Design review of a nanobody against an eCIS core domain-containing protein

Target, an eCIS core domain-containing protein from Chitinophagaceae (possibly one domain of it): MEKIKVRIHEKSLLALLAAKRLKVPAVAMVIGDTIHLHGVSKEIFLADAAWVRHEVCHVRQYRQWGLWAFLYHYFREYLRNGYVNNSFEVAARAAESDPAMLEGVEIH

Starting nanobody: EVQLVESGGGLVQPGRSLTLSCAASGFTFIEYTMGWYRQAPGKQRELVAAIFNKATDYADSVKGRFTISRDNAKNSIYLQMNSLRPEDTALYYCAALHYSELEAYWGQGTQVTVSS

Computed backbone of the complex, before any changes:
Amino acid sequence: MEKIKVRIHEKSLLALLAAKRLKVPAVAMVIGDTIHLHGVSKEIFLADAAWVRHEVCHVRQYRQWGLWAFLYHYFREYLRNGYVNNSFEVAARAAESDPAMLEGVEIH
Amino acid sequence: EVQLVESGGGLVQPGRSLTLSCAASGFTFIEYTMGWYRQAPGKQRELVAAIFNKATDYADSVKGRFTISRDNAKNSIYLQMNSLRPEDTALYYCAALHYSELEAYWGQGTQVTVSS
């Protein structure tokens, strides 16, 4: 069975900028296979299984589309439909209740 | 309506202890990361402690002195502050965070003043 390796990057500058843009004190932001955190520890993040599934869904989306194609389509969706109705975010919210989302996933 | 009500602040001498409380209502308490933030005059608001389920995180400046706890039956969190120092003087805010929904709610704050 192929394993998906996911990395966590705490205290990420990119996540900090995203948090400032979104006006929230903490955020997780996925780029490629890496979940970037700001304002929240790895321990708190990993304890929230629904949140972990949400972000791993984005890792799977990056794997499906490729890094640059995913970023392009994500931001197009964001500009056209906003955050809540962005199809990639709709899928990630649906993933929050899917226990199979983490099958074959190693989080480092 | 979301409500976060802090209590327990006050004026205390250095080296003493205080316990802050925050009572929450208006949301599904167990789904949120709860936390304490503080803001001293002229400074940016900073994280003091956070808790989700049994997982906790602390600012380096309070590690070993402060303890966050959570009582889901009472929809409440607490901050035990031991060995208080003048630099802990700040307005302390309770916060409720739902990261996947990008939601953050804030209390009005309780003042802690550590002075001789």
């Amino acid at each position: 069975m192929e394993k998906i390796k996911v990395r966590i990057h705490e205290k990420s500058l990119l996540a900090l900028l995203a948090a400032k843009r979104l006006k929230v004190p903490a955020v997780a932001m996925v780029i490629g296979d890496t979940i970037h955190l700001h304002g929240v520890s790895k321990e708190i993040f990993l304890a929230d299984a629904a949140w972990v599934r949400h972000e791993v869904c984005h890792v799977r989306q990056y794997r499906q589309w490729g890094l640059w194609a995913f970023l392009y389509h994500y931001f197009r969706e964001y500009l056209r439909n906003g955050y809540v109705n962005n199809s990639f975010e709709v899928a990630a919210r649906a993933a929050e209740s899917d226990p199979a989302m983490l099958e074959g996933v190693e989080i480092h | 309506e979301v409500q976060l009500v802090e209590s327990g602040g006050g004026l205390v001498q250095p080296g003493r202890s205080l316990t802050l409380s925050c009572a929450a209502s208006g949301f599904t308490f167990i789904e949120y990361t709860m936390g304490w933030y503080r803001q001293a005059p002229g400074k940016q608001r900073e994280l003091v402690a956070a808790i989700f389920n049994k997982a906790t995180d602390y600012a380096d400046s309070v590690k070993g002195r402060f303890t966050i706890s959570r009582d889901n039956a009472k929809n409440s969190i607490y901050l035990q502050m031991n060995s208080l120092r003048p630099e802990d003087t700040a307005l302390y805010y309770c916060a409720a965070l739902h990261y996947s929904e990008l939601e953050a709610y804030w209390g009005q704050g309780t003042q802690v003043t550590v002075s001789s």

The site on the target combines a hydrophobic stretch from Leu22 to Ala28, a surface bearing Ile44, Ala47, Asp48 and Trp51, and nearby Tyr83 and Glu96. Initially the binder's CDR2 lies around target Ile44, its CDR3 reaches across the rest, and its framework meets target Pro25. Numbering is sequential along each chain, not by an antibody scheme. All structures and binding effects are model predictions, and experiments might show otherwise.

1. With isoleucine in place of Ala50 in the binder's CDR2, predicted binding deteriorates relative to the running best, here the starting design. Alanine only grazes target Ile44. Isoleucine packs against target Val40 and Ile44, but binder Phe52 loses its own Ile44 contact, which suggests crowding. Alanine stays.

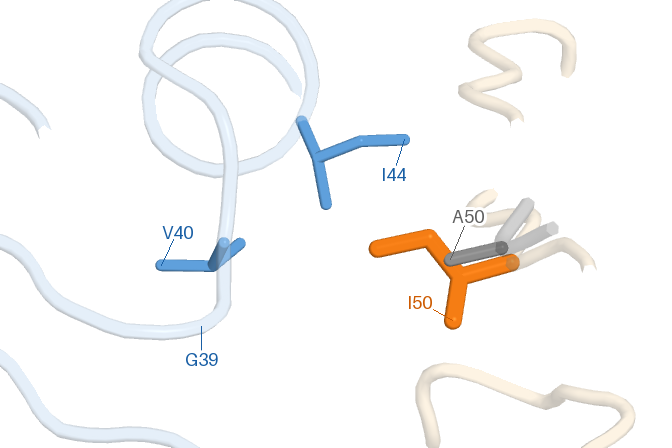
Isoleucine (orange) in place of binder Ala50 (gray), with target Gly39, Val40 and Ile44 (blue). These views use one predicted model apiece and draw its polar contacts as dashes; only those that persist from model to model count as bonds in the text.

2. The change to glycine in place of Ala55 in CDR2 is predicted to be strongly destabilizing for binding. Alanine rests on target Ile44, whereas the mutant has no reliable pose. Losing the methyl group may both remove packing and loosen the loop.

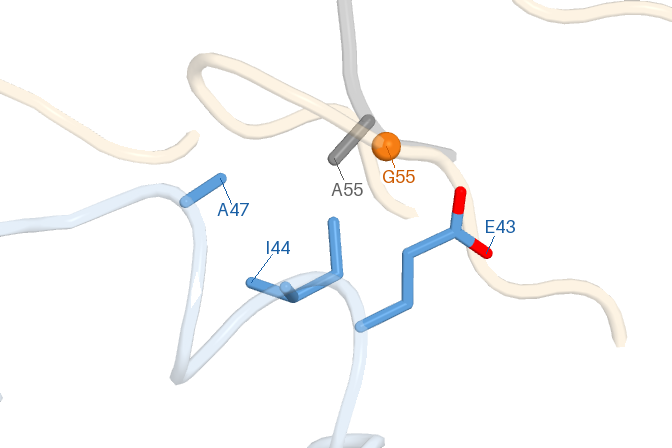
Glycine in place of Ala55, overlaid on the earlier pose, with target Glu43, Ile44 and Ala47.

3. The modelled effect of histidine in place of Tyr99 in CDR3 is positive. Tyrosine contacts target Ala26, Val40 and Trp51. Histidine packs against target Ala50, Trp51 and Glu96 and hydrogen-bonds to Asp48 and Glu96. Its compact polar ring seems to suit these acids, although binder Leu97 and Ser100 lose their contacts. This mutant becomes the running best.

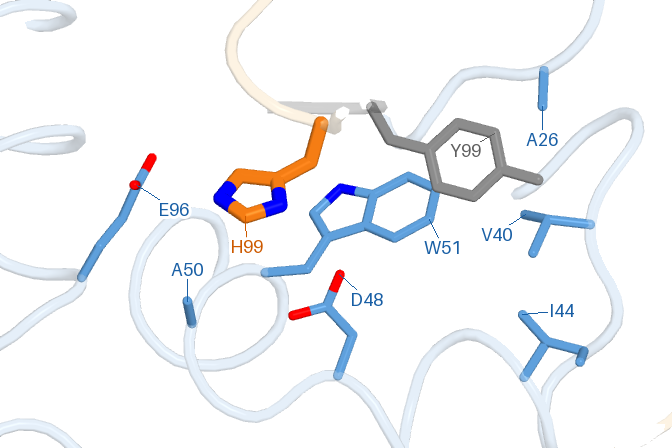
Histidine in place of Tyr99, with target Asp48, Trp51 and Glu96.

4. Per the model, leucine in place of Phe52, tyrosine in place of His99 and phenylalanine in place of Leu102 together greatly impair recognition. Binder Phe102 adds contacts with target Leu22 and Val24, but position 52 loses target Ile44, position 99 loses its hydrogen bonds, and binder Glu101 approaches the like-charged target Glu96. The blame cannot be apportioned.

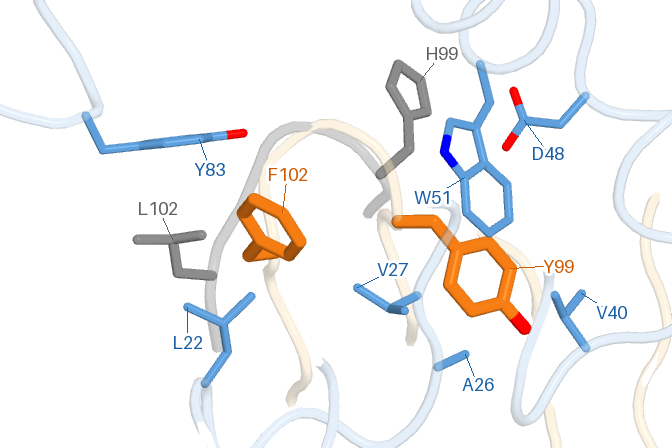
Tyrosine in place of His99 and phenylalanine in place of Leu102, with target Leu22, Trp51 and Tyr83.

5. With asparagine in place of Phe52 in CDR2, predicted binding deteriorates sharply. The phenyl ring covers target Ile44, Ala47 and Asp48, and without it the model cannot place the binder confidently. A small polar amide is probably a poor substitute for that broad nonpolar face.

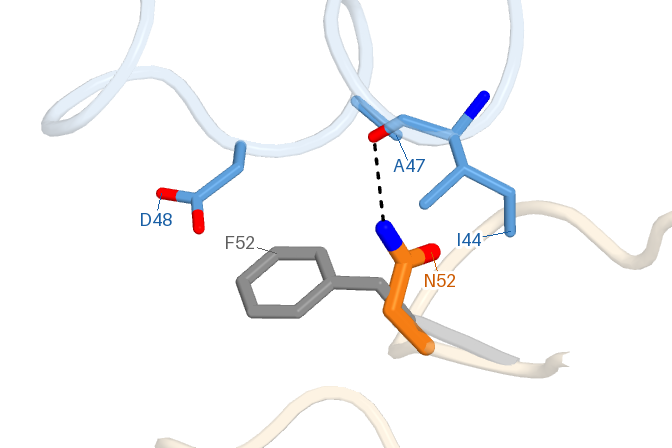
Asparagine in place of Phe52, with target Ile44, Ala47 and Asp48.

6. The change to aspartate in place of Glu101 in CDR3 is computed to be about neutral for binding. Neither side chain touches the target steadily, and the charge is preserved. Glutamate stays.

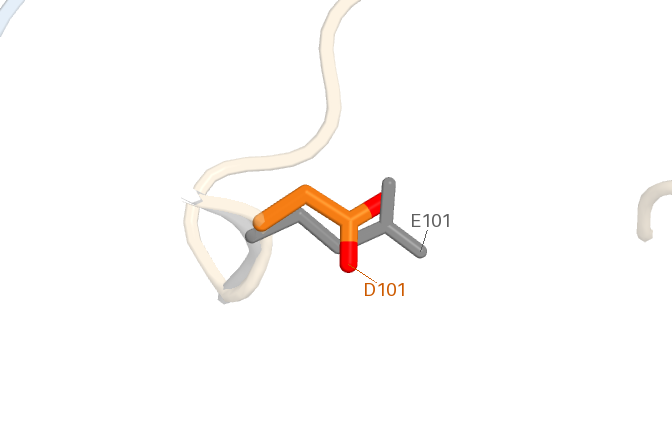
Aspartate in place of Glu101, with no target residue close enough to draw.

7. The predicted effect of tryptophan in place of binder Ala50 is strongly negative. Alanine's light touch on target Ile44 gives way to a complex with no dependable pose. As with isoleucine, the likely problem is too little room.

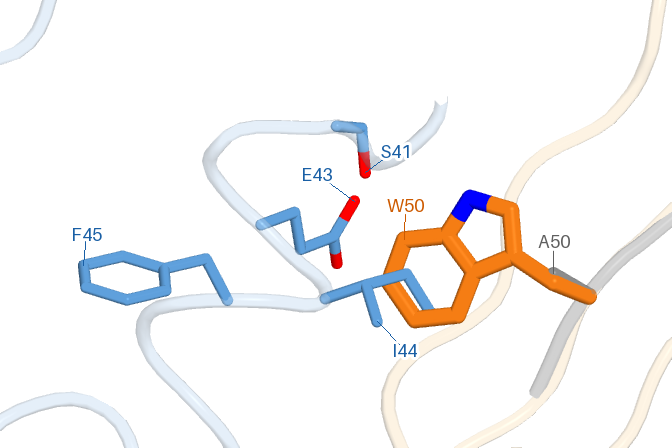
Tryptophan in place of binder Ala50, overlaid on the earlier pose, with target Ser41, Glu43, Ile44 and Phe45.

8. Per the model, histidine in place of Ala55 severely impairs recognition. Alanine lies against target Glu43 and Ile44. Histidine hydrogen-bonds to Glu43 and reaches target Ala47, but leaves Ile44. Taken with the glycine result, this suggests that a snug methyl group matters more here than an added polar bond.

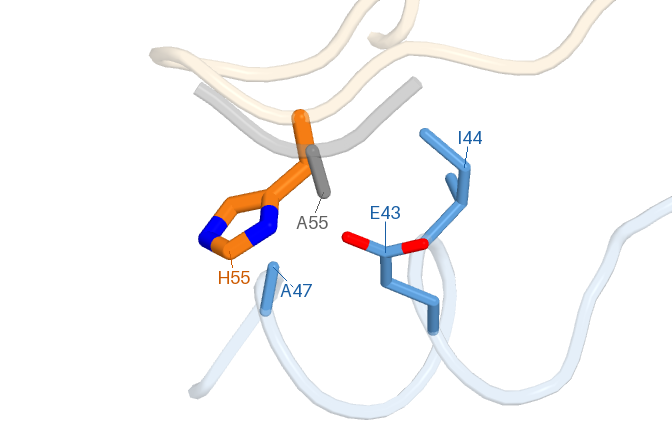
Histidine in place of Ala55, with target Glu43, Ile44 and Ala47.

9. With tyrosine in place of Leu102 in CDR3, predicted binding is essentially unchanged. Tyrosine keeps leucine's contact with target Tyr83, adds target Leu22 and hydrogen-bonds to the target backbone at Ala28. Losses elsewhere may offset this, as binder Phe52 leaves target Ile44 and binder Ala55 leaves target Glu43. The running best stands.

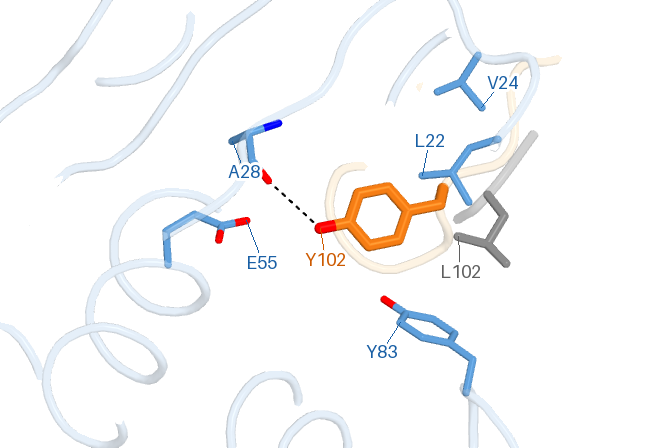
Tyrosine in place of Leu102, with target Leu22, Ala28 and Tyr83.

10. The mutant with isoleucine in place of Thr33, glycine in place of Lys54 and tyrosine in place of Leu102 is predicted to form a more stable complex. In CDR1, threonine barely reaches target Ile44, while isoleucine packs against it and target Trp51. Position 102 trades target Tyr83 for Val24, Val27 and the Ala28 backbone bond. Position 54 makes no steady contact either way, but neighboring Asn53 gains a hydrogen bond to the backbone of target Ala47. Binder Ala55 loses target Glu43, and binder His99 loses target Glu96. No single change can take the credit, and all three are carried forward.

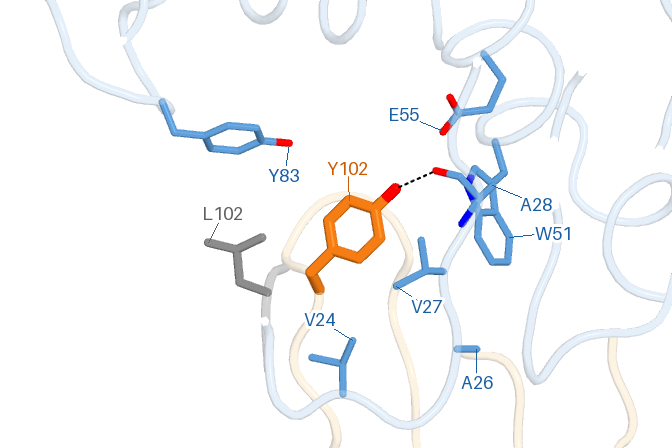
Tyrosine in place of Leu102, with target Val24, Val27 and Ala28.

11. The computed effect of phenylalanine in place of Leu97 in CDR3 is positive. Leucine touches only target Ala26, while the ring spans Pro25, Ala26 and Trp51, plausibly filling nonpolar space between them. Binder His99 shifts its hydrogen bond from target Asp48 to Glu96, binder Tyr102 gains target Leu22, and framework Tyr37 leaves target Pro25. This mutant becomes the running best.

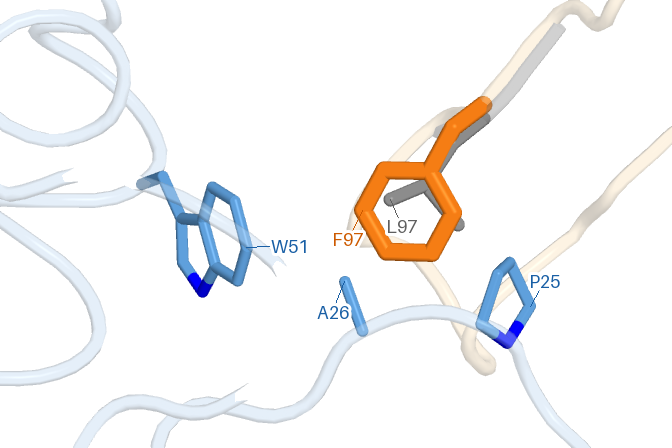
Phenylalanine in place of Leu97, with target Pro25, Ala26 and Trp51.

12. Per the model, tyrosine in place of His99 greatly impairs recognition. Tyrosine keeps histidine's contacts, including the bond to target Glu96, and adds target Asp48. However, binder Tyr102 loses target Ala26, Val27 and the Ala28 bond while picking up target Tyr83. The larger ring may disturb the rest of CDR3.

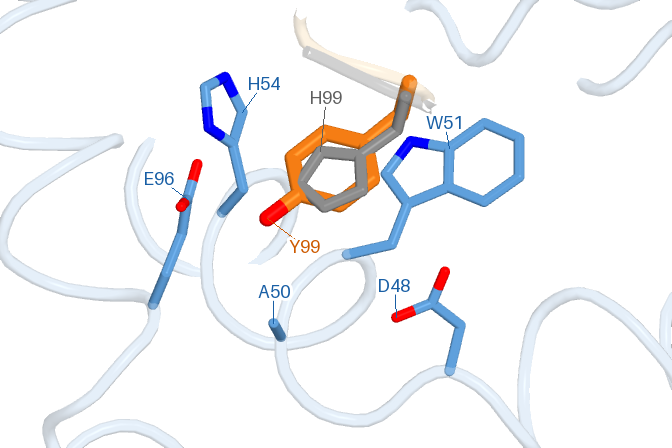
Tyrosine in place of His99, with target Asp48, Trp51 and Glu96.

13. With leucine in place of Ile33, glycine in place of Ala55 and alanine in place of His99, predicted binding deteriorates steeply. The original side chains between them engage target Ile44, Ala50, Trp51 and Glu96, and the mutant has no trustworthy pose. Glycine alone has that effect in mutant 2, so the other changes cannot be judged.

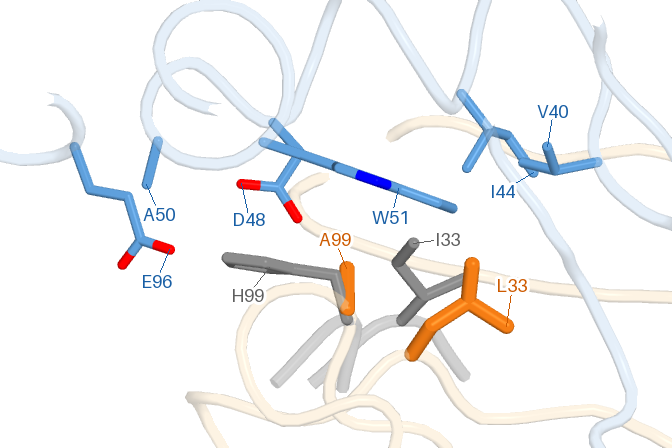
Alanine in place of His99 and leucine in place of Ile33, with target Ile44, Trp51 and Glu96.

14. The change to phenylalanine in place of Ile33 is modelled as strongly destabilizing for binding. The ring keeps target Ile44 but loses Trp51. Despite new contacts elsewhere, binder Phe52, His99 and Tyr102 lose packing against target Ile44, Glu96 and Ala26, respectively. The ring is probably too bulky to let the binder sit as before.

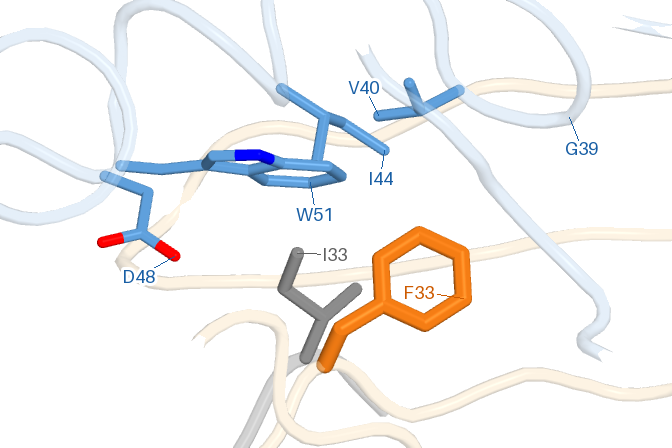
Phenylalanine in place of Ile33, with target Val40, Ile44 and Trp51.

15. The expected effect of arginine in place of Glu101 is strongly negative. Glutamate only brushes target Tyr83 and Val84, and arginine makes no steady contact, so direct contacts do not explain the result. The cost may be indirect: binder His99 switches from target Glu96 to Asp48, and binder Tyr102 loses target Leu22.

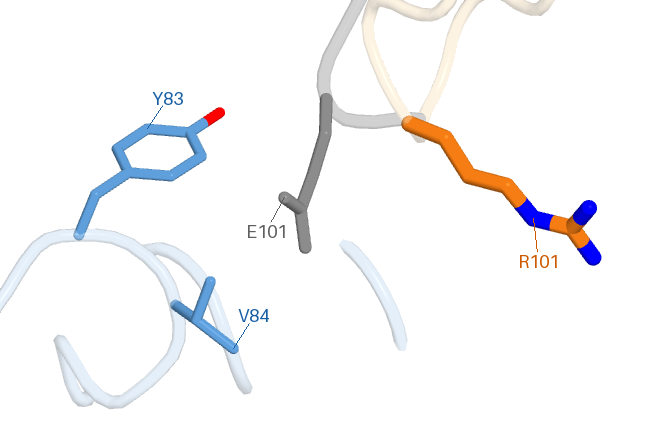
Arginine in place of Glu101, with target Tyr83 and Val84.

16. Per the model, phenylalanine in place of Ile33, valine in place of Tyr102 and tyrosine in place of Ala104 together severely impair recognition. Position 33 loses target Trp51, and position 102 gives up the hydrophobic stretch and backbone bond for target Tyr83. Binder Tyr104 covers target Pro25 and Ala26, which binder Phe97 loses. Phe33 is costly even alone, so the others' share is unclear.

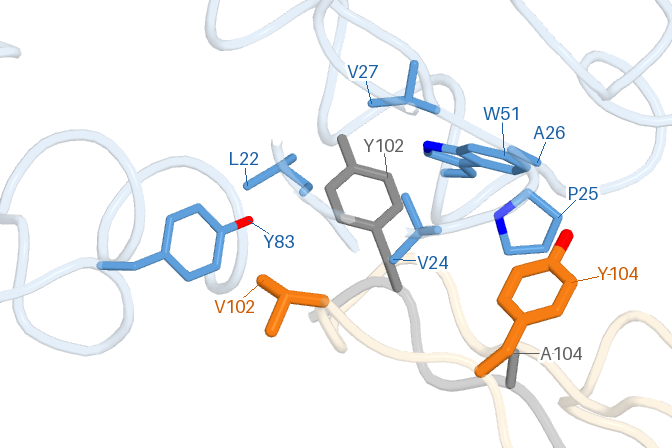
Valine in place of Tyr102 and tyrosine in place of Ala104, with target Pro25, Ala26 and Tyr83.

17. With phenylalanine in place of Tyr102, predicted binding deteriorates. Lacking the hydroxyl, the ring loses the bond to target Ala28 and leaves target Leu22, Val24, Ala26 and Val27 for Tyr83. Framework Trp106 also loses target Pro25. The hydroxyl appears to hold the ring against the hydrophobic stretch.

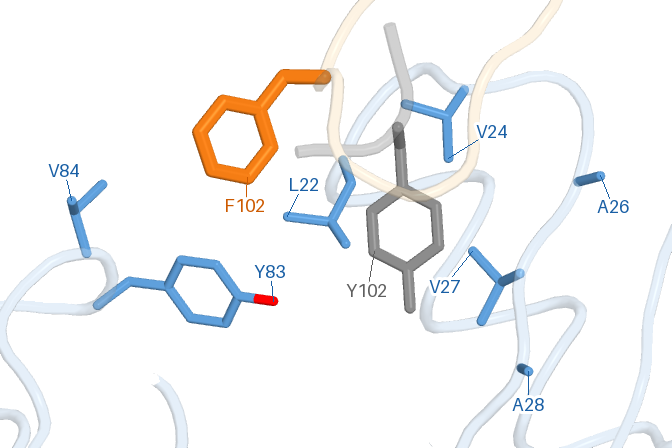
Phenylalanine in place of Tyr102, with target Leu22, Val24, Ala28 and Tyr83.

18. The change to alanine in place of Tyr102 is predicted to be destabilizing for binding. Tyrosine's packing and backbone bond dwindle to a faint contact with target Val24, and binder Trp106 again leaves target Pro25. Alanine is presumably too short to cover this patch.

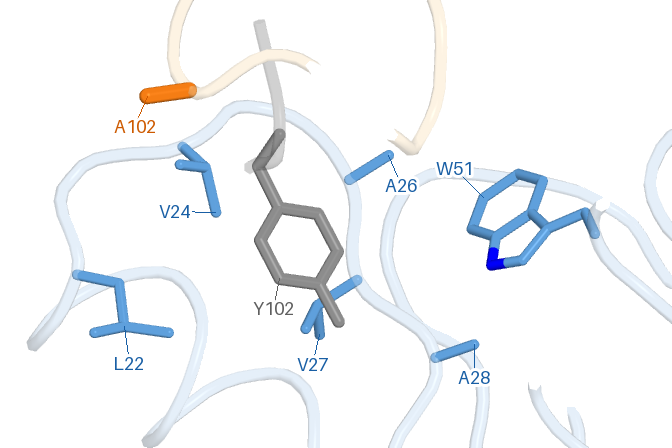
Alanine in place of Tyr102, with target Val24, Val27 and Ala28.

The best design overall is mutant 11, which carries Ile33, Gly54, Phe97, His99 and Tyr102. It is predicted to bind far better than the start, and its interface is modelled with confidence.

Final sequence: EVQLVESGGGLVQPGRSLTLSCAASGFTFIEYIMGWYRQAPGKQRELVAAIFNGATDYADSVKGRFTISRDNAKNSIYLQMNSLRPEDTALYYCAAFHHSEYEAYWGQGTQVTVSS

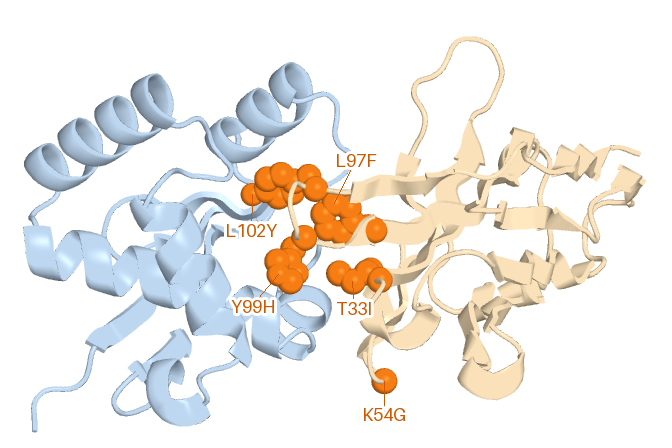
The whole final complex, with the target pale blue, the binder pale orange and side chains that differ from the start as orange spheres.

The predictions favor closely fitted nonpolar side chains around target Ile44 and Trp51: isoleucine at binder position 33, phenylalanine at 52 and alanine at 50 and 55. In CDR3 they favor Phe97 bridging target Pro25 and Trp51, and His99 beside target Asp48 and Glu96. Binder Tyr102, which lines the hydrophobic stretch and bonds to the backbone of target Ala28, is preferred in the final design, although neutral when first introduced alone. The predictions disfavor extra bulk at binder positions 33, 50, 55 and 99, glycine at 55, asparagine at 52, arginine at 101 and loss of the hydroxyl at 102. They often penalize a larger side chain whose new contacts come at the expense of its neighbors'.